The target is the pyocin activator protein PrtN from Pseudomonadota.

Target sequence: MALNINDFLWANYGPIMDSKAICKILHYPTVTALKMARSRGSLPFSPVTIEHRRGVFAMTNEIVEVLERIERERKLTTVSQKRRTEDTLA

Starting antibody Fv, numbered sequentially along each chain: VH: DVQLQESGPSLVKPSQTLSLTCSVTGDSVSNQAWSWIRKFPGNRLEYMGYVNTDDFTLYNPSLKSRISITRDTSKNQYYLDLNSVTTEDTATYYCANQGGQYWGQGTLVTVSA VL: DIVLTQSPATLSVTPGNSVSLSCRASQSVDKHLHWYQQKSHESPRLLIKYASTLLSGIPSRFSGSGSGTDFTLSINSVETEDFGMYFCQQAKSIYLTFGGGTKLEIK

This is the structural model for those sequences.
Amino acid sequence: MALNINDFLWANYGPIMDSKAICKILHYPTVTALKMARSRGSLPFSPVTIEHRRGVFAMTNEIVEVLERIERERKLTTVSQKRRTEDTLA
Amino acid sequence: DVQLQESGPSLVKPSQTLSLTCSVTGDSVSNQAWSWIRKFPGNRLEYMGYVNTDDFTLYNPSLKSRISITRDTSKNQYYLDLNSVTTEDTATYYCANQGGQYWGQGTLVTVSA
Amino acid sequence: DIVLTQSPATLSVTPGNSVSLSCRASQSVDKHLHWYQQKSHESPRLLIKYASTLLSGIPSRFSGSGSGTDFTLSINSVETEDFGMYFCQQAKSIYLTFGGGTKLEIK
């Protein structure tokens, strides 16, 4: 049973997640790595601009959708590749 | 069981700083994001802002840098400071967790000469 | 800013009858719309999250529907404890906003 991702992220972060939160939840090793992913267009979410603030931001609701999609794909992979489920999201 | 209680002055003079405390029991203030909401005479609610578990803050732009929300994990409290108040800041102030499940009882603050 | 317009401003009803309260958003909020109840001298109480998900402990006579810009809170067979203010709140924007409220009062 997946945790209630939506309630967890809203409880911790509110409506928007800053770069530190995004790195923690999506496992970017540094804020620099996150910024590089943005510049290459490889983020799994659409970054948000906050007036007068710099950095990468994300709508918490969108990060919830990203995590739910990953979980959904893991379950499909688990059904068809049972022995490889031990190496889930790395 | 999580409980929140607002405390602070009920009367503040114009141009002063309104300072309120929310005391949290039943959970650590470090475990959630916490917000301030106010209700004006006439039943209009305004979301003022919040602080998250990493001390990130975001404020309603209508408050124009007059607002500060901070927390003190050792006292298990978080705070509202609203600078340069006018009579238009008269309202009932509520503390709440960000998800809206837990609210304080509210405290009426009147701004009057 | 996303503006939420609630109608009617006041709704008078005899207990036992059913009512519907409207919330209209100035732009789509998808399903990121929540409903709160506030009785006199009480704090707001979250009733429904994400347009239609009833919180635990809320009576089943409450229901919510809608997506995008048009949302409805329905109360089937209003009871005397239901009178008070009802607010919608959007969580699509980073800047959360409330509607102006509907006062539900006894006829």
């Amino acid at each position: 049973m997946a945790l209630n991702i939506n309630d967890f992220l809203w409880a911790n972060y509110g409506p928007i997640m800053d770069s530190k939160a995004i790195c923690k939840i999506l496992h970017y090793p540094t804020v620099t790595a996150l910024k590089m992913a943005r510049s290459r267009g490889s983020l799994p979410f659409s970054p948000v601009t906050i007036e007068h603030r710099r950095g990468v931001f994300a709508m918490t609701n969108e990060i919830v959708e990203v995590l739910e999609r990953i979980e959904r794909e893991r379950k499909l992979t688990t059904v068809s590749q049972k022995r490889r489920t031990e190496d889930t999201l790395a | 069981d999580v409980q929140l209680q607002e405390s602070g002055p009920s009367l503040v003079k114009p141009s002063q700083t309104l300072s309120l405390t929310c005391s949290v029991t039943g959970d650590s203030v470090s475990n959630q994001a916490w917000s301030w909401i106010r209700k004006f005479p006439g039943n209009r609610l305004e979301y003022m802002g919040y602080v998250n578990t990493d001390d990130f803050t975001l404020y309603n732009p209508s408050l124009k840098s007059r607002i500060s929300i901070t927390r003190d994990t050792s006292k298990n409290q978080y705070y509202l400071d609203l600078n340069s108040v006018t009579t238009e800041d008269t309202a009932t102030y509520y503390c709440a967790n960000q998800g809206g499940q837990y609210w304080g009882q509210g405290t009426l603050v009147t701004v009057s000469a | 800013d996303i503006v939420l317009t609630q109608s009617p401003a006041t709704l008078s009803v005899t207990p036992g009858n059913s009512v519907s309260l409207s919330c209209r958003a100035s732009q789509s909020v998808d399903k990121h719309l929540h409903w709160y109840q506030q009785k006199s001298h009480e704090s707001p109480r979250l009733l429904i999250k994400y347009a239609s998900t009833l919180l635990s402990g809320i009576p089943s006579r409450f229901s919510g529907s809608g997506s995008g810009t048009d949302f409805t809170l329905s109360i089937n067979s209003v009871e005397t404890e239901d009178f008070g203010m009802y607010f919608c709140q959007q969580a699509k924007s980073i800047y959360l906003t409330f509607g102006g409220g509907t006062k539900l009062e006894i006829k």

All structures here are modeled, so every effect on binding is a prediction, not a measurement.

Modeling suggests that with heavy-chain Thr53Tyr and light-chain Ile94Pro, the binder loses much of its affinity. In the baseline, the best design so far, Thr53 hydrogen-bonds to target Asn12, and Ile94 rests against target Ile16 and Met59. The candidate cannot be placed reliably. A bulky ring or a backbone-constraining proline could be responsible, and the baseline stays.

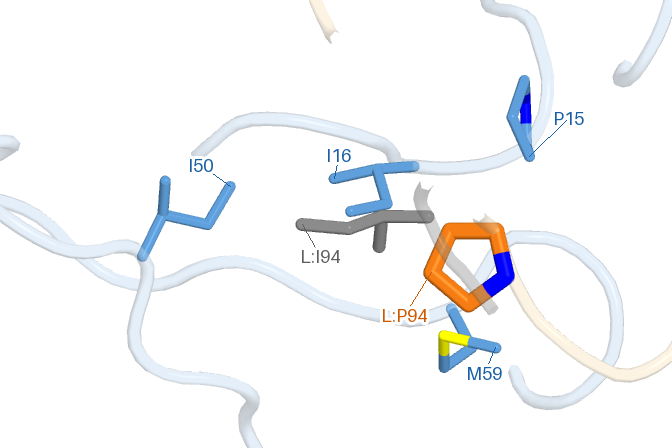
Light-chain Ile94Pro near target Ile16 and Met59, with the old side chain gray, the new one orange and the target blue. In every panel, a dashed line is a polar contact in that particular model; the text follows the consensus of the predictions, so the two can differ.

Under heavy-chain Tyr50Met and Thr53Gly, the predicted interface becomes weaker. In CDR-H2, Tyr50 covers target Tyr13, Gly14 and Pro15 and hydrogen-bonds to the backbone of Tyr13 and Ile16; methionine keeps only the Pro15 contact. Gly53 gives up the bonds to target Asn12. Either loss could explain the decline, and neither replacement is kept.

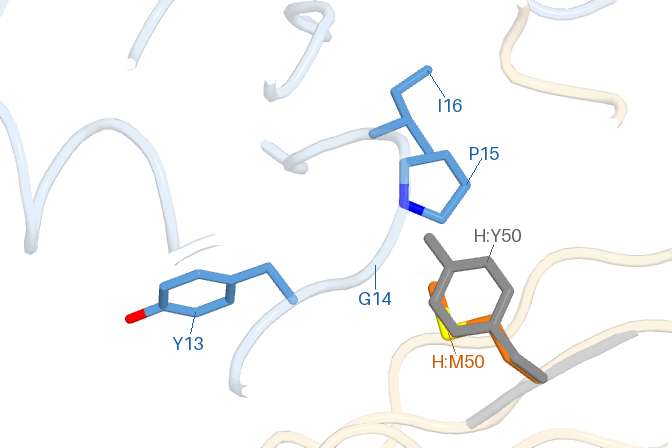
Heavy-chain Tyr50Met beside target Tyr13, Gly14, Pro15 and Ile16.

Heavy-chain Asn52Val likely makes a far looser binder, by the model's estimate, and is dropped. Asn52 lies against target Tyr13, while the valine candidate finds no dependable binding position. That lone contact hardly explains the effect; perhaps a branched, nonpolar side chain disturbs CDR-H2.

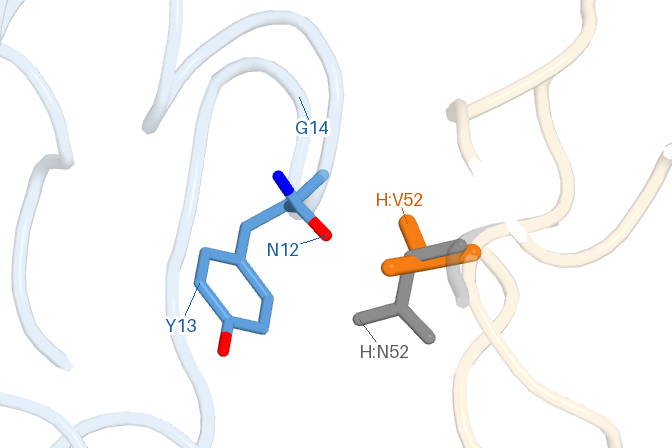
Heavy-chain Asn52Val, laid onto the earlier pose, near target Asn12, Tyr13 and Gly14.

The light-chain Asp30Ser candidate is predicted to bind about as tightly as the baseline. Neither residue steadily touches the target from this CDR-L1 position, which may be why removing the charge matters little. Asp30 stays.

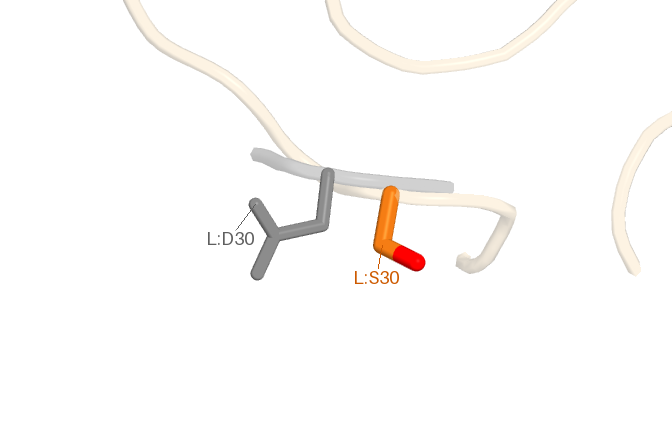
Light-chain Asp30Ser, with no target residue close enough to draw.

For heavy-chain Gln98Met, the model expects binding to rise. Both side chains reach from CDR-H3 to target Trp10, Gly14 and Pro15. A thioether plausibly suits this nonpolar patch better than an amide, which is costly to strip of water. Heavy-chain Tyr50 loses its packing against target Tyr13 and its bond to Ile16, yet Met98 enters the baseline.

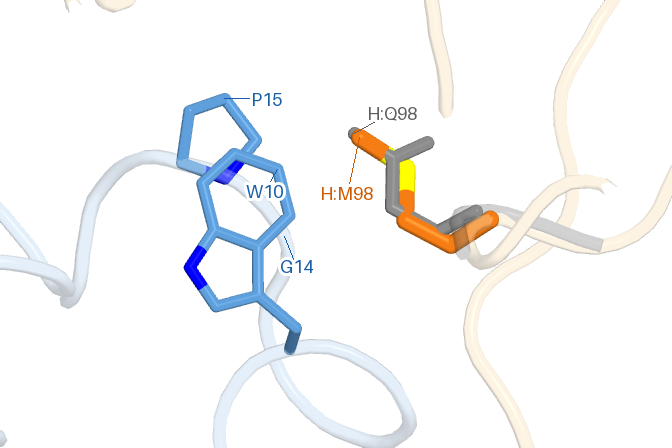
Heavy-chain Gln98Met against target Trp10, Gly14 and Pro15.

Modeling suggests that heavy-chain Tyr50Arg and Asp54Phe together cost a great deal of affinity. Tyr50 covers target Gly14 and Pro15, while Asp54, though close to the like-charged target Asp18, touches Lys20 and forms a salt bridge with Lys24. The candidate has no reliable pose and is discarded. Placing a charge on a nonpolar patch and removing one beside lysines are both plausible causes.

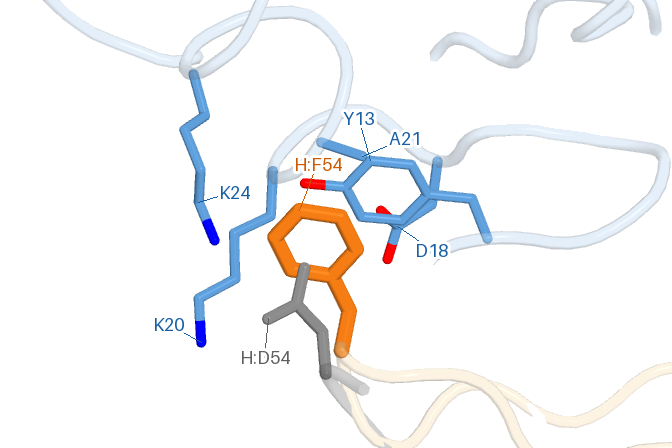
Heavy-chain Asp54Phe, laid onto the earlier pose, near target Asp18, Lys20 and Lys24.

Under light-chain Ala91Val, the modeled interface becomes stronger. Like alanine, valine in CDR-L3 touches target Trp10 and bonds through its backbone to Asn61. With the same partners, the gain may come from fuller coverage of the indole ring. Val91 is carried forward.

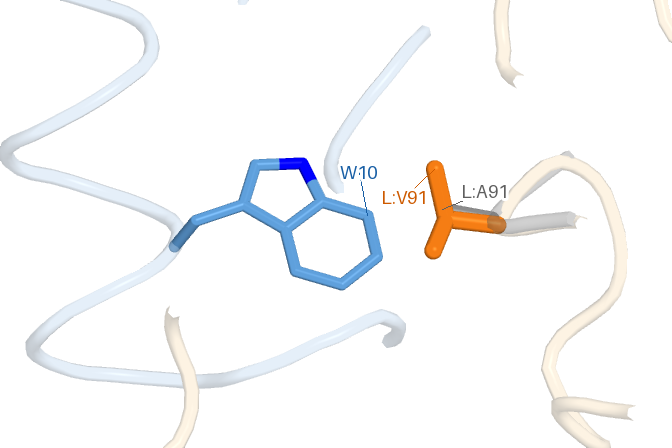
Light-chain Ala91Val against target Trp10.

Heavy-chain Phe56Met leaves predicted binding neither tighter nor looser. The CDR-H2 ring contacts target Ile16, Asp18, Arg53 and Phe57, whereas methionine reaches only Asp18. Heavy-chain Leu58 also loses target Ile50, while heavy-chain Tyr50 regains Tyr13. The contacts do not explain why so much loss is tolerated, and Phe56 stays.

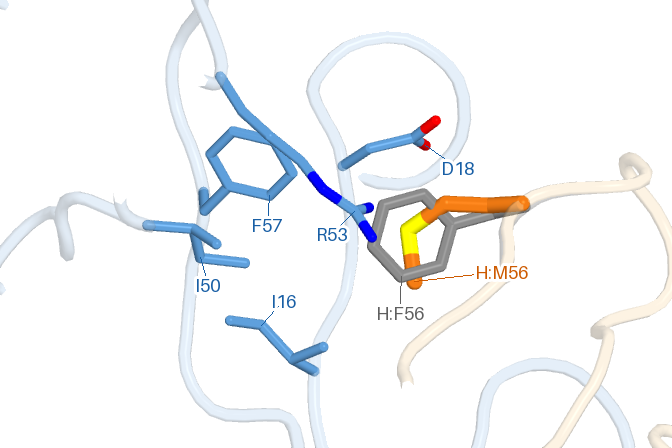
Heavy-chain Phe56Met among target Ile16, Asp18, Arg53 and Phe57.

The heavy-chain Phe56Val candidate is predicted to bind less tightly and is set aside. Valine also retains only target Asp18, so losing the ring's partners cannot be the whole explanation. Here heavy-chain Tyr50 loses its bond to target Tyr13, and heavy-chain Asp54 its salt bridge to Lys24. A short, branched side chain may support the loop less well than a longer one.

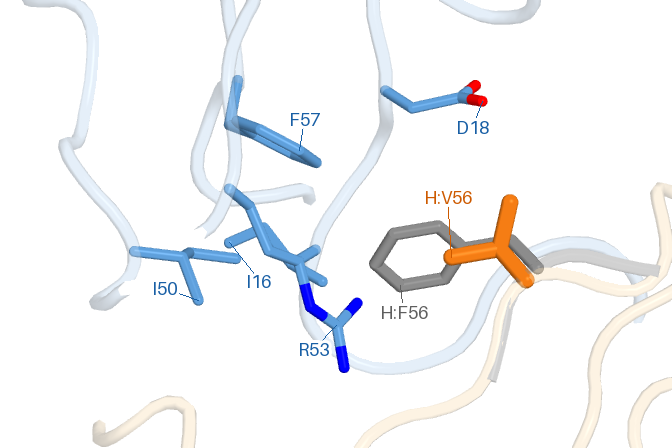
Heavy-chain Phe56Val among target Ile16, Asp18, Arg53 and Phe57.

For light-chain Val91Ile and Ser93Gly, the model expects binding to hold. Isoleucine still meets target Trp10 but lacks the backbone bond to Asn61, and glycine, like serine, only grazes target Pro15 and Met59. Heavy-chain and light-chain Tyr50 both lose some contact. The pair offers no apparent advantage and is not kept.

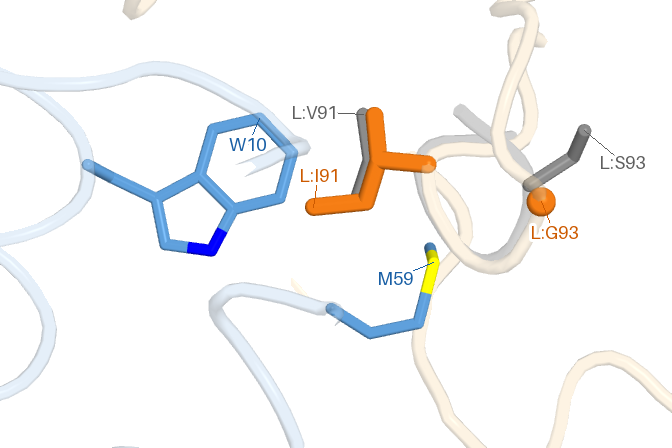
Light-chain Val91Ile and Ser93Gly near target Trp10 and Met59.

Modeling suggests that with heavy-chain Gly99Gln and light-chain Ile94Met, the binder gains affinity. Gly99 has no steady contact, whereas glutamine reaches target Trp10 and Ala11. Met94 keeps target Ile16 and Met59 and extends to Ile50, as suits a flexible, nonpolar side chain. Heavy-chain Tyr50 also recovers its Tyr13 packing and Ile16 bond. The credit cannot be divided, and both replacements join the baseline.

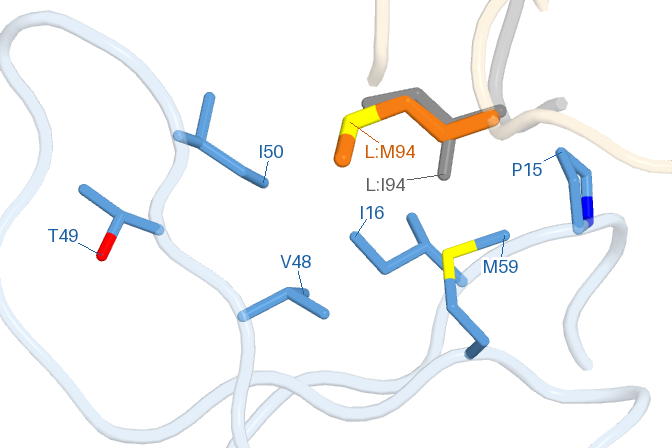
Light-chain Ile94Met among target Ile16, Ile50 and Met59.

Under heavy-chain Ala33Ser, the predicted interface is neither stronger nor weaker. This CDR-H1 residue keeps its backbone bond to target Ala11, and the hydroxyl adds bonds to the backbone of Ala11 and Asn12. However, heavy-chain Asp54 loses target Lys20 and Lys24, and heavy-chain Gln99 loses Ala11. Gains and losses may cancel, and Ala33 stays.

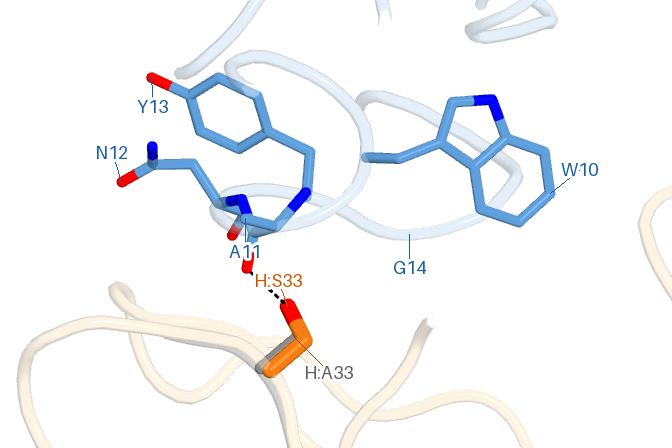
Heavy-chain Ala33Ser beside target Ala11 and Asn12.

Heavy-chain Thr53Lys likely leaves the binder about as tight in the model, and is not adopted. Lysine loses threonine's side-chain bond to the backbone of target Asn12, but preserves the other Asn12 interactions and adds contact with Tyr13. The bond between the two backbones needs no particular side chain, which may explain the tolerance.

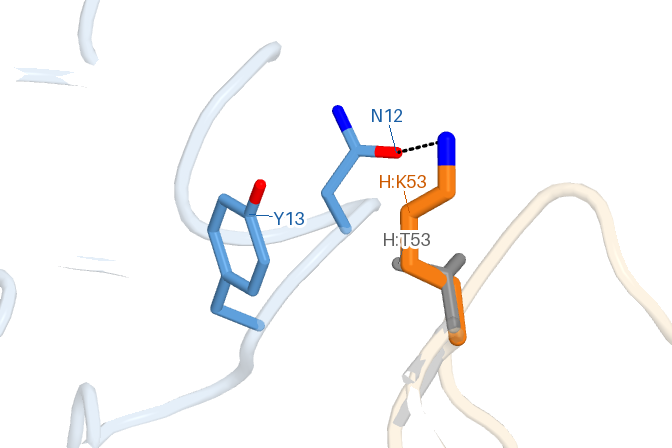
Heavy-chain Thr53Lys beside target Asn12 and Tyr13.

The light-chain Tyr50Arg candidate is predicted to match the baseline. In CDR-L2, tyrosine touches and hydrogen-bonds to target Asn6; arginine instead forms a salt bridge with target Asp7. A new charge pair need not improve binding, since both charges must shed water. Tyrosine remains.

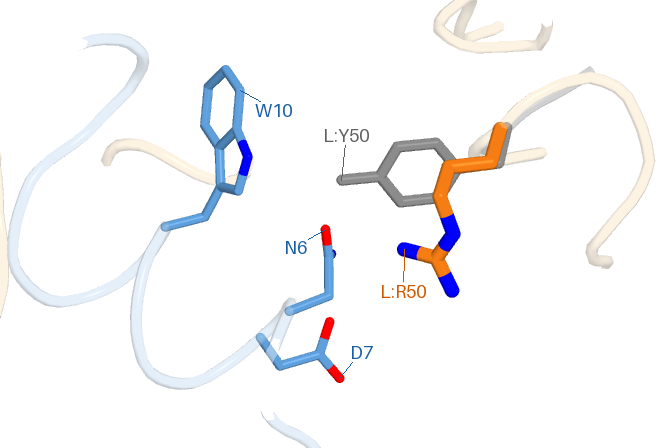
Light-chain Tyr50Arg near target Asn6 and Asp7.

For heavy-chain Thr57Ala and light-chain His32Asn, the model expects little change in binding. Alanine preserves the bond to target Arg53, which comes from the binder's backbone. Asparagine only brushes target Asn61, where histidine sits more closely. Neither original side chain seems essential, though both are retained.

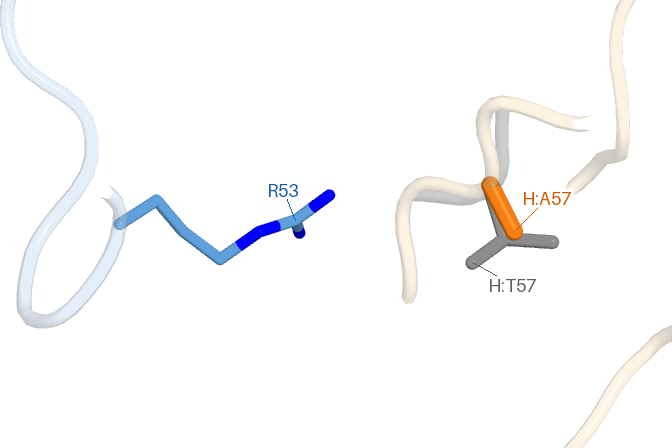
Heavy-chain Thr57Ala beside target Arg53.

Modeling suggests that light-chain Leu96Tyr sharply lowers affinity, and it is rejected. Leucine in CDR-L3 now touches target Pro15, and tyrosine adds Trp10. Meanwhile, heavy-chain Gln99 loses Trp10, heavy-chain Tyr50 loses its Tyr13 packing, and heavy-chain Thr53 loses a bond to Asn12. The larger ring probably crowds the center of the interface and displaces its neighbors.

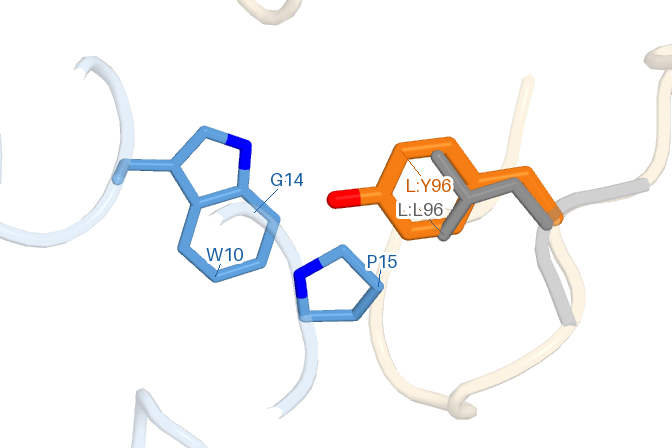
Light-chain Leu96Tyr against target Trp10, Gly14 and Pro15.

Under light-chain Tyr50Leu, the predicted interface keeps its strength. Leucine drops the hydrogen bond to target Asn6 and makes only glancing contact, without forming a salt bridge. Since both arginine and leucine are tolerated, this position probably contributes little. The baseline is unchanged.

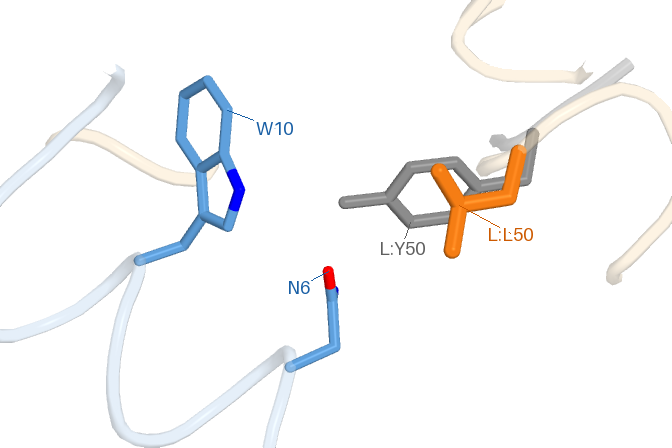
Light-chain Tyr50Leu near target Asn6 and Trp10.

The best design carries heavy-chain Gln98Met and Gly99Gln with light-chain Ala91Val and Ile94Met. Its interface is confidently modeled, and it is predicted to bind far better than the starting design.

Final sequence: VH: DVQLQESGPSLVKPSQTLSLTCSVTGDSVSNQAWSWIRKFPGNRLEYMGYVNTDDFTLYNPSLKSRISITRDTSKNQYYLDLNSVTTEDTATYYCANMQGQYWGQGTLVTVSA VL: DIVLTQSPATLSVTPGNSVSLSCRASQSVDKHLHWYQQKSHESPRLLIKYASTLLSGIPSRFSGSGSGTDFTLSINSVETEDFGMYFCQQVKSMYLTFGGGTKLEIK

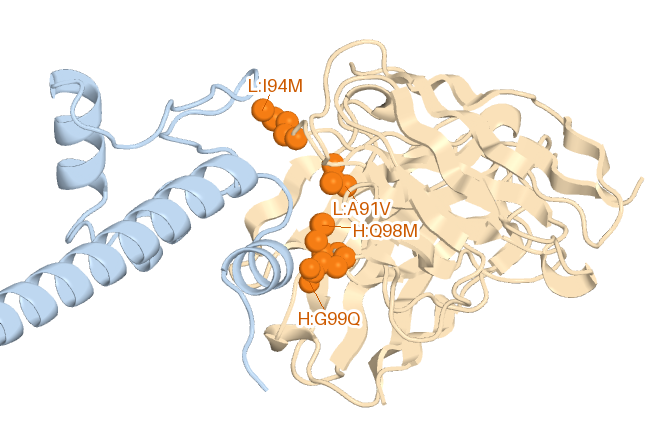
The final complex, with the target pale blue, the binder pale orange and the changed side chains as orange spheres.

The predictions favor well-fitted nonpolar side chains around target Trp10, Gly14 and Pro15: methionine at heavy-chain 98, valine at light-chain 91 and leucine at light-chain 96. They also favor the pairing of heavy-chain Gln99, beside target Trp10 and Ala11, with light-chain Met94, against target Ile16, Ile50 and Met59.

In CDR-H2, they favor keeping Asn52 against target Tyr13 and a long or aromatic nonpolar residue at 56. Keeping heavy-chain Tyr50 along the target backbone and Asp54 near the target lysines is prudent, though neither is tested alone. Heavy-chain 33 and 57 hydrogen-bond through their backbones and accept the small substitutes tried; heavy-chain 53 accepts lysine, and light-chain 30 and 50 appear permissive. The predictions argue against valine at heavy-chain 52 or 56, tyrosine at light-chain 96, and new contacts that come at the expense of the interface's center.